# Side-chain choices in a nanobody against an RsbRD domain protein

The target is the RsbT co-antagonist protein RsbRD N-terminal domain-containing protein from Desulfobacterales.

Target sequence: MDSYEAFIAFSQSEKIKSALIWISHSLEQLSSFSAGEKQGAEKIIRTLLGMIAHETHLSRRLARGETWKEVAKHIDQAMVMIYSGVPQEATFHLTRALTQVTSISHESMSVLKEKGFFENEE

Starting nanobody, numbered sequentially: EVQLVESGGGLVQPGGSLRLSCAASGGTIRNSIVGWFRQAPGKEREFVAAIQADNQVAAYADSVKGRFTISADNSKNTAYLQMNSLKPEDTAVYYCAKSRGDGYSDWGQGTLVTVSS

Predicted starting complex, target first:
């Protein structure tokens, strides 16, 4: 992994990690909504998850990590559960994606440290 | 205008297997999630399994994981539900449905599965 790939992997993994956390919390709050509110909230959640799926596929092309393929698979599985009317089942798949993207974040940060990105120039 | 027709239901003994088919016409299952739902007498319709036809990503209800397998054949415009190790609790009318966007909009007429001695 070169410096460019490590930078992209770190930036993308941190972004996707945060988004997955926010989506998971939003799904947990659905049970407190009325039926009409739940329908609207689910639509927004599906839209955001689709955007995260797009960012994940972009990361596969830019960072060339096989782990990104597994992240994308888990996000797609979560999407299937939400579209199927069982959003509570989506959380399992989002947790799997979160584990994988967190691993990418740690690995890419280690590469950046190894290449001296956090050392003083002097 | 997509029409979905289920087939393959019937009477089977506990521990047996059945394969359900959901044939689509008047439209494609591509770019769609195809799902199976079931409804036992006096109960609400419940989710069984779903698959995204384009990438073959599948998801299952906990009650059927390890026993049922959903698949989609885009060239035949058909989704399948392979049901193994059937139990009396699986007795229900099984419906296939096709989703695009905000939920399942196209439904089949249902096929009856009876698991009994």

Nothing here is assayed: every structure and every effect on binding is a model's prediction.

## The CDR2 and CDR3 loops

Giving the binder glutamine in place of Ala59, asparagine in place of Gly101 and lysine in place of Tyr104 likely disfavors complex formation. Neither this variant nor the starting design docks convincingly, so contacts cannot explain why. The start remains the incumbent, the best design so far.

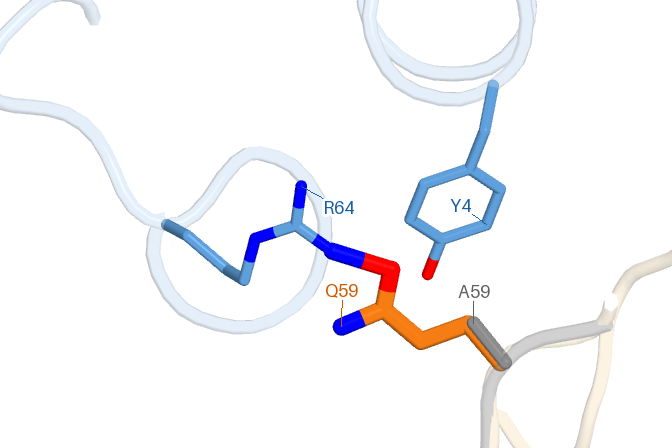
Glutamine in place of Ala59 near target Tyr4 and Arg64, with the old binder overlaid on the new pose (old side chain gray, new orange, target blue). Each close-up shows one of several predicted models, with close polar atoms joined by dashes; a bond that most other predictions lack is treated as absent in the text.

Next come glycine in place of Ala58 and glutamate in place of Gly103. Predicted outcome: a gain of affinity. A defined pose appears, with the Gly58 backbone in CDR2 hydrogen-bonded to target Gln77, while Glu103 in CDR3 finds no lasting partner. Their contributions are not separated, and both carry forward.

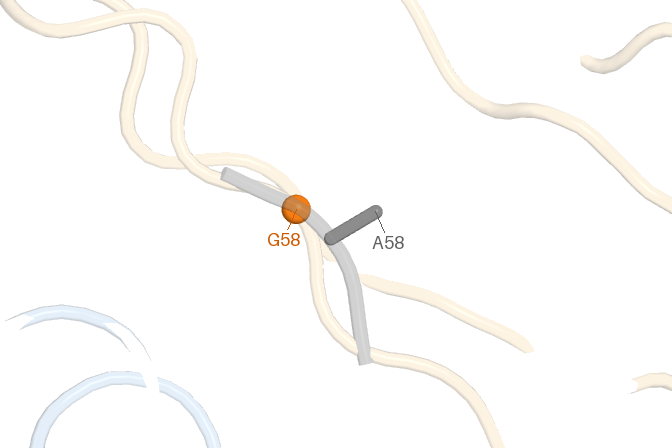
Glycine in place of Ala58, with no target residue near enough to draw.

Threonine in place of Ile33, with phenylalanine in place of Asp102, is predicted to hurt binding badly. In the incumbent, Ile33 of CDR1 rests against target Tyr83, and Asp102 forms salt bridges with target Lys43 and Arg46. The variant has no reliable pose, plausibly because it sacrifices both nonpolar surface and a complementary charge.

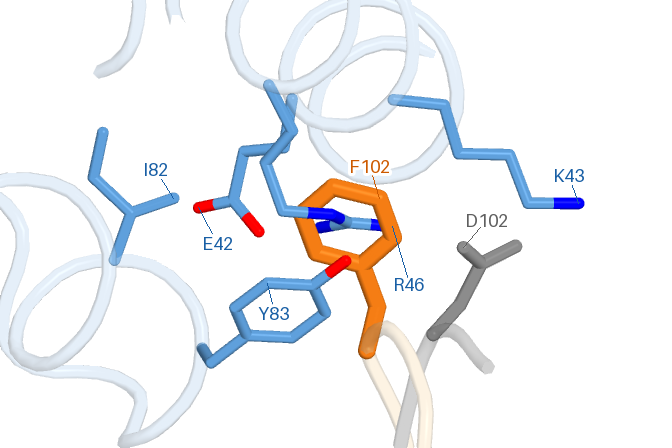
Phenylalanine in place of Asp102, overlaid on the earlier pose near target Lys43, Arg46 and Tyr83.

Consider phenylalanine in place of Ala50 and valine in place of Tyr104. Computed verdict: a severely impaired binder. Ala50 only grazes target Val80 and Ser84, whereas Tyr104 packs against Ser84 and hydrogen-bonds to it. Valine cannot make that side-chain bond, and a ring at 50 may crowd the interface; docking becomes uncertain.

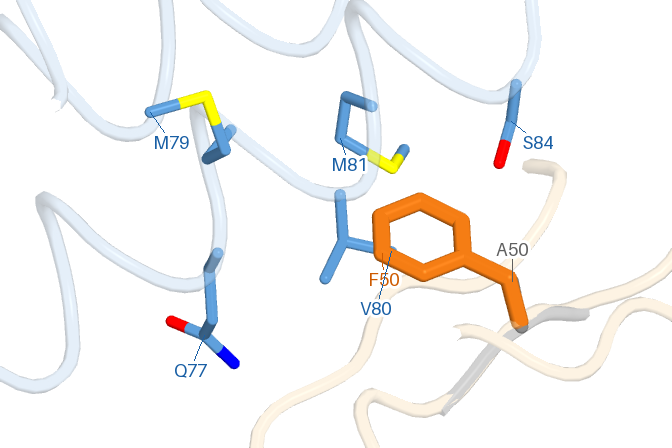
Phenylalanine in place of Ala50, overlaid on the earlier pose near target Val80, Met81 and Ser84.

A binder with isoleucine in place of Ala50, proline in place of Val57 and aspartate in place of Gly101 is a far weaker predicted hit. The incumbent's Val57 lies against target Asp76 and Gln77, and its Gly101 brushes target Tyr83. Extra bulk, proline's constrained backbone or the new charge could each explain why no clear pose survives.

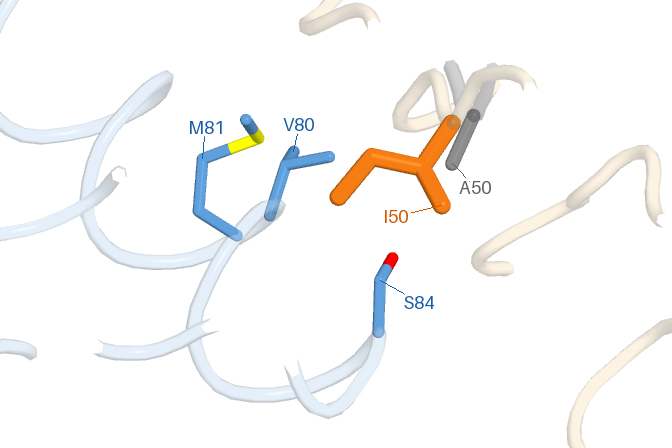
Isoleucine in place of Ala50, overlaid on the earlier pose near target Val80, Met81 and Ser84.

With asparagine in place of Gly58 and phenylalanine in place of Tyr104, the binder is expected to underperform the incumbent by far. The old residues hydrogen-bond to target Gln77 and Ser84, respectively; the variant cannot be placed reliably. The missing tyrosine hydroxyl is a reasonable suspect, though Asn58 may contribute.

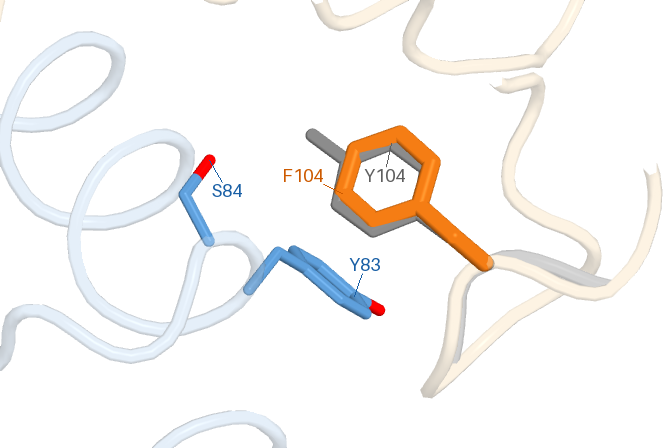
Phenylalanine in place of Tyr104, overlaid on the earlier pose near target Tyr83 and Ser84.

## Around target Asp76 and Tyr83

Lysine in place of Gln52, with arginine in place of Glu103, likely favors complex formation strongly. Gln52 hardly reaches target Asp76 and Val80, but Lys52 packs against both and forms a salt bridge with Asp76. Lysine's hydrocarbon stem and charged tip seem suited to an acid beside a nonpolar patch. Arg103 adds a backbone hydrogen bond to target Tyr83, and both substitutions enter the incumbent.

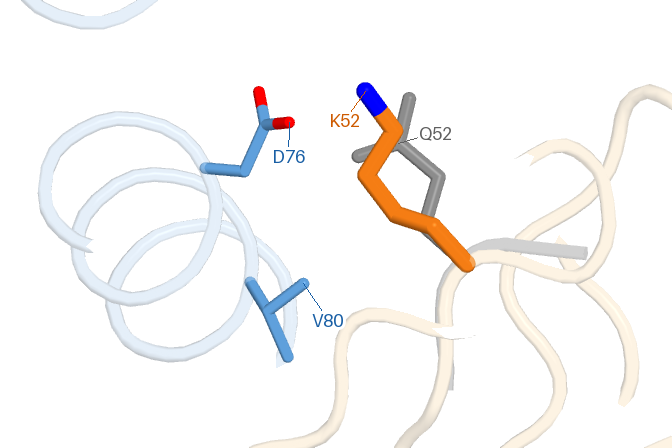
Lysine in place of Gln52, beside target Asp76 and Val80.

Now take arginine in place of Lys52 and glycine in place of Gln56. Predicted outcome: a large loss of affinity. Arg52 still meets target Val80 but loses Asp76, while position 56 has no stable contact either way. A salt bridge gained between binder Asp102 and target Arg46 does not compensate. Positive charge alone appears insufficient at 52.

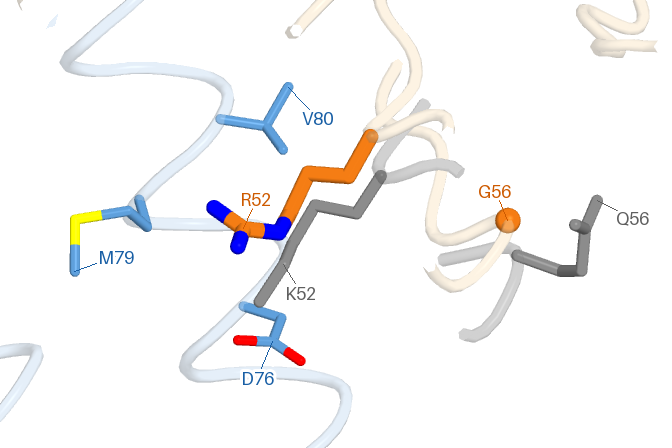
Arginine in place of Lys52 and glycine in place of Gln56, with target Asp76, Met79 and Val80.

Isoleucine in place of Arg100, with arginine in place of Gly101, hurts modelled binding. Position 100 loses its faint touch on target Tyr83, and Arg101 merely skims that residue. The backbone bonds from binder positions 101 and 103 to Tyr83 disappear, as does Ser99's packing, although Ile33 gains target Val80. Glycine may let this loop fit around the ring.

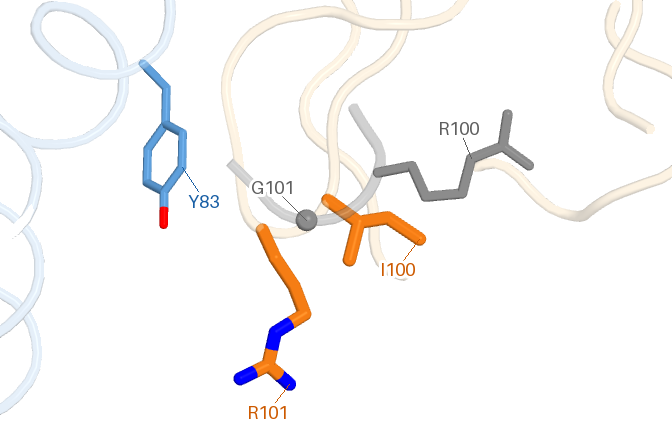
Isoleucine in place of Arg100 and arginine in place of Gly101, beside target Tyr83.

Another variant carries leucine in place of Gly58 and lysine in place of Arg103. Computed verdict: a greatly impaired binder. The old residues bond through their backbones to target Gln77 and Tyr83, and the variant has no trustworthy pose. Side chains may thus matter even where the backbone makes the contact.

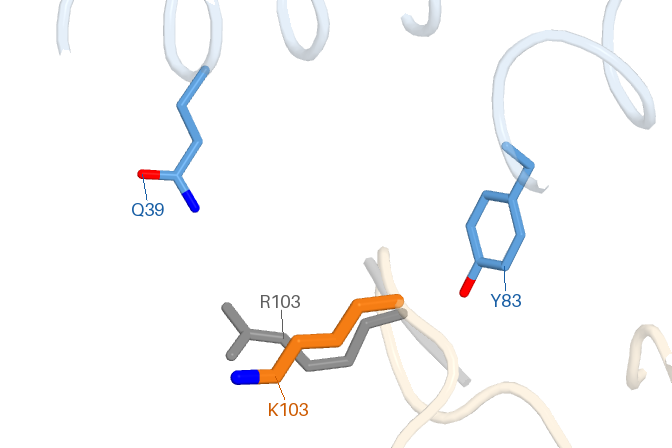
Lysine in place of Arg103, with target Gln39 and Tyr83.

A binder with threonine in place of Ser99 and glycine in place of Tyr104 is a much weaker predicted hit. Thr99 scarcely meets target Tyr83, and Gly104 gives up tyrosine's hold on target Tyr83 and Ser84. The pose shifts: binder Lys52 loses its salt bridge and Gly101 its hydrogen bond, suggesting that CDR3 helps position CDR2.

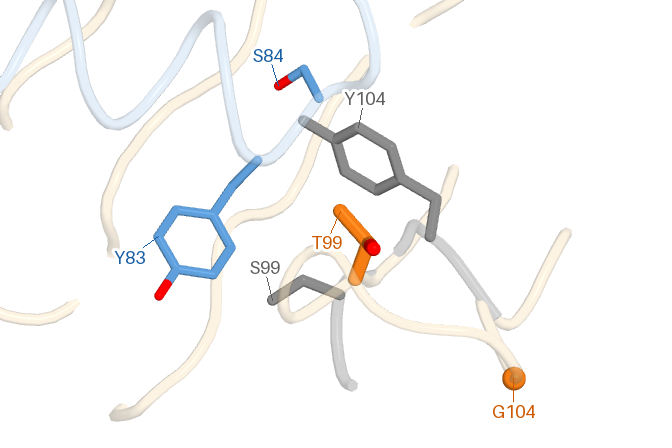
Threonine in place of Ser99 and glycine in place of Tyr104 near target Tyr83 and Ser84, with the old binder overlaid on the new pose.

## CDR1 and target Val80

With tyrosine in place of Ile33 and threonine in place of Val57, the binder is expected to underperform the incumbent. Thr57 preserves valine's contacts with target Asp76 and Gln77. Tyr33 reaches target Val80 as well as Tyr83, and Asp102 gains a salt bridge to target Arg46, but Lys52 loses Val80. Perhaps the large ring competes with the lysine for space.

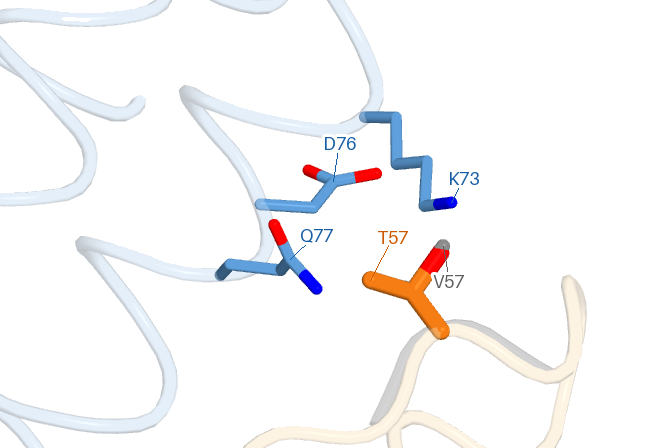
Threonine in place of Val57, beside target Lys73, Asp76 and Gln77.

Threonine in place of Ile33, with asparagine in place of Ser99, likely disfavors complex formation. Thr33 adds a hydrogen bond to target Tyr83, but Asn99 loosens against that ring and Arg103 loses its backbone bond there. Binder Asp102 also switches its salt bridge from target Lys43 to Arg46. The new bond apparently fails to repay the losses.

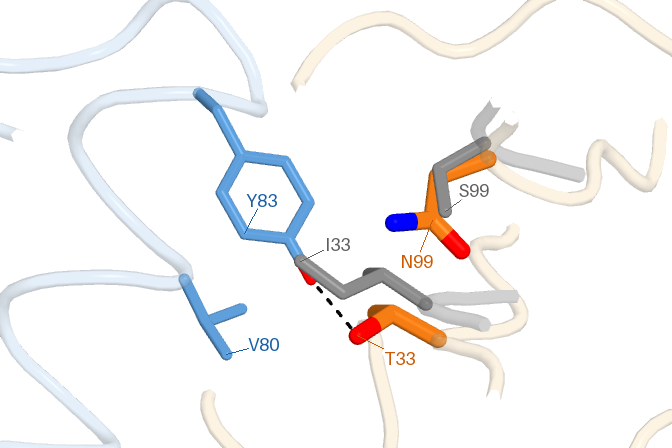
Threonine in place of Ile33 and asparagine in place of Ser99, with target Val80 and Tyr83.

Next are leucine in place of Ile33, valine in place of Ala53 and glycine in place of Ser105. Predicted outcome: a gain of affinity. Leu33 spans target Val80 and Tyr83, where isoleucine meets only Tyr83. Binder Asp62 gains a backbone bond to target Glu89, while Lys52 loses Val80, so that loss alone need not be costly. Positions 53 and 105 make no steady contact but could act indirectly. All three substitutions carry forward.

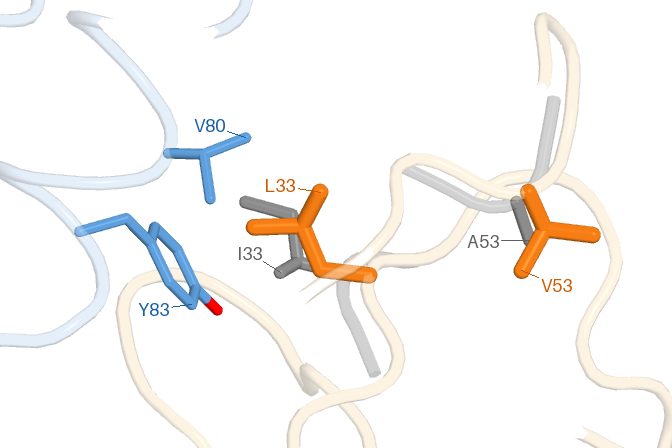
Leucine in place of Ile33 and valine in place of Ala53, with target Val80 and Tyr83.

Valine in place of Leu33, with lysine in place of Arg103, is predicted to hurt binding. Lys103 keeps the backbone bond to target Tyr83, but Val33, probably too short, loses target Val80 and Tyr83. Contacts from binder Val57, Asp62 and Asp102 to target Lys73, Glu89 and Arg46, respectively, also lapse.

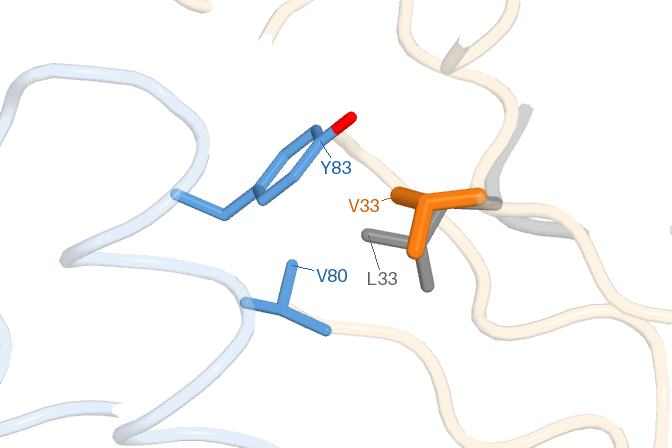
Valine in place of Leu33, with target Val80 and Tyr83.

## Target Arg46, Gln77 and Ser84

Consider glutamine in place of Gly58, lysine in place of Arg100 and glutamate in place of Asp102. Computed verdict: a roughly equivalent binder, so the incumbent stays. Gln58 retains the backbone bond to target Gln77, and position 100 remains peripheral. Glu102 trades a backbone bond to target Arg46 for a salt bridge, and Lys52 regains target Val80. Binder Val57 and Ala59 slip off Gln77, possibly cancelling any benefit.

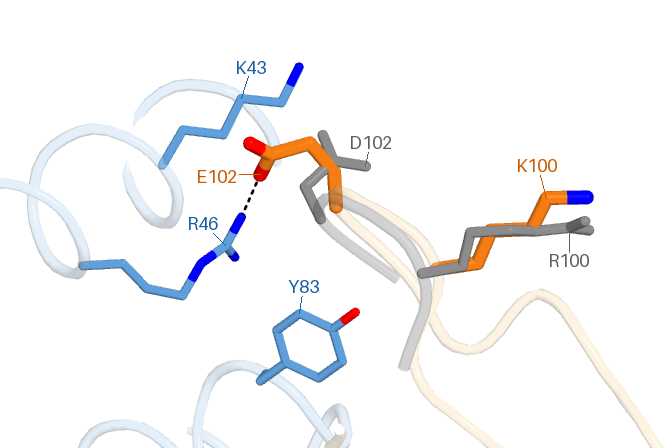
Glutamate in place of Asp102 and lysine in place of Arg100, with target Lys43, Arg46 and Tyr83.

A binder with phenylalanine in place of Asp102 and methionine in place of Tyr104 is a far weaker predicted hit. Phe102 keeps the backbone bond and lies against target Lys43 and Arg46 without complementing their charge. Met104 touches target Ser84, as binder Phe37 now does, but lacks tyrosine's hydrogen bond and its packing against target Tyr83. Binder Val57 and Asp62 lose contacts too.

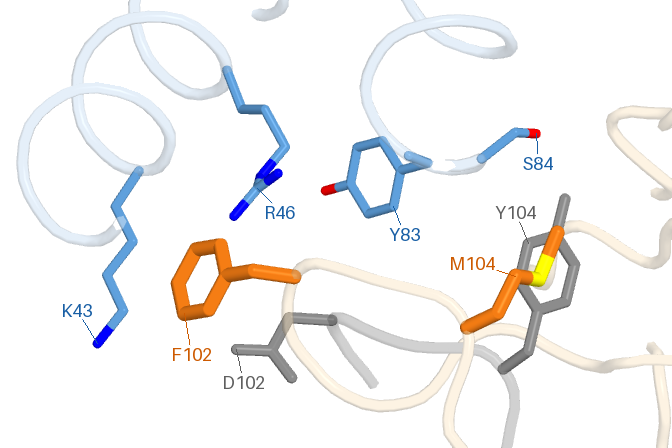
Phenylalanine in place of Asp102 and methionine in place of Tyr104, with target Lys43, Arg46, Tyr83 and Ser84.

With isoleucine in place of Val57, leucine in place of Gly58 and threonine in place of Tyr104, the binder is expected to fall far below the incumbent. The old residues engage target Lys73, Gln77, Tyr83 and Ser84, and no dependable pose remains. Disturbing both loops together may be responsible.

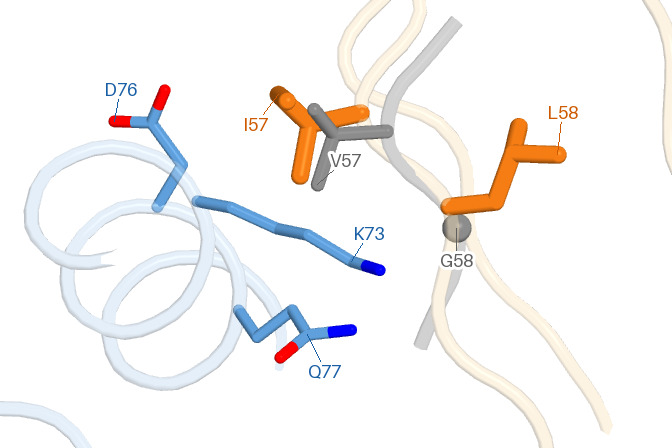
Isoleucine in place of Val57 and leucine in place of Gly58, with target Lys73, Asp76 and Gln77.

## The whole interface

The best design carries Leu33, Lys52, Val53, Gly58, Arg103 and Gly105. It has a confidently modelled interface and is predicted to bind far better than the start.

Final sequence: EVQLVESGGGLVQPGGSLRLSCAASGGTIRNSLVGWFRQAPGKEREFVAAIKVDNQVGAYADSVKGRFTISADNSKNTAYLQMNSLKPEDTAVYYCAKSRGDRYGDWGQGTLVTVSS

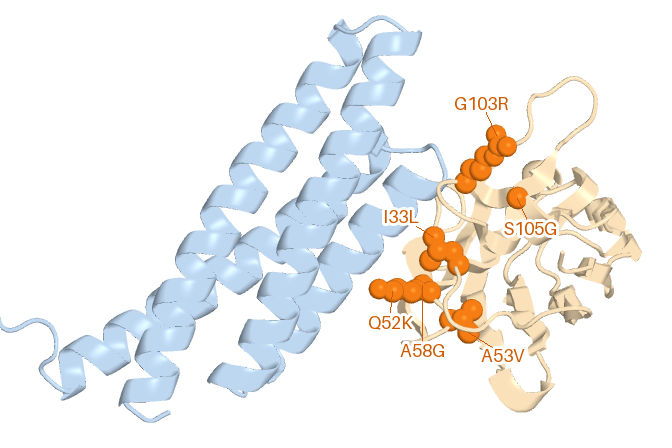
The final complex, with the target pale blue, the binder pale orange and side chains that differ from the start as orange spheres.

The predictions favor a binder that surrounds target Tyr83. Binder Leu33 bridges that ring and target Val80, a small Ser99 rests against it, and the backbones of Gly101 and Arg103 bond to it. Binder Tyr104 adds aromatic packing and a hydrogen bond to target Ser84. Near target Arg46, either acidic residue appears acceptable at binder position 102.

In CDR2, they favor Lys52 and Asn55 facing target Asp76, with Val57, Ala59 and the backbone at 58 along target Gln77. Framework Phe47 covers target Met81, Ser84 and Val86.

They argue against replacing binder Tyr104, enlarging Ala50 or Gly101, and using arginine at 52, leucine or asparagine at 58, or phenylalanine at 102. Each warning is an inference from substitutions made in combination.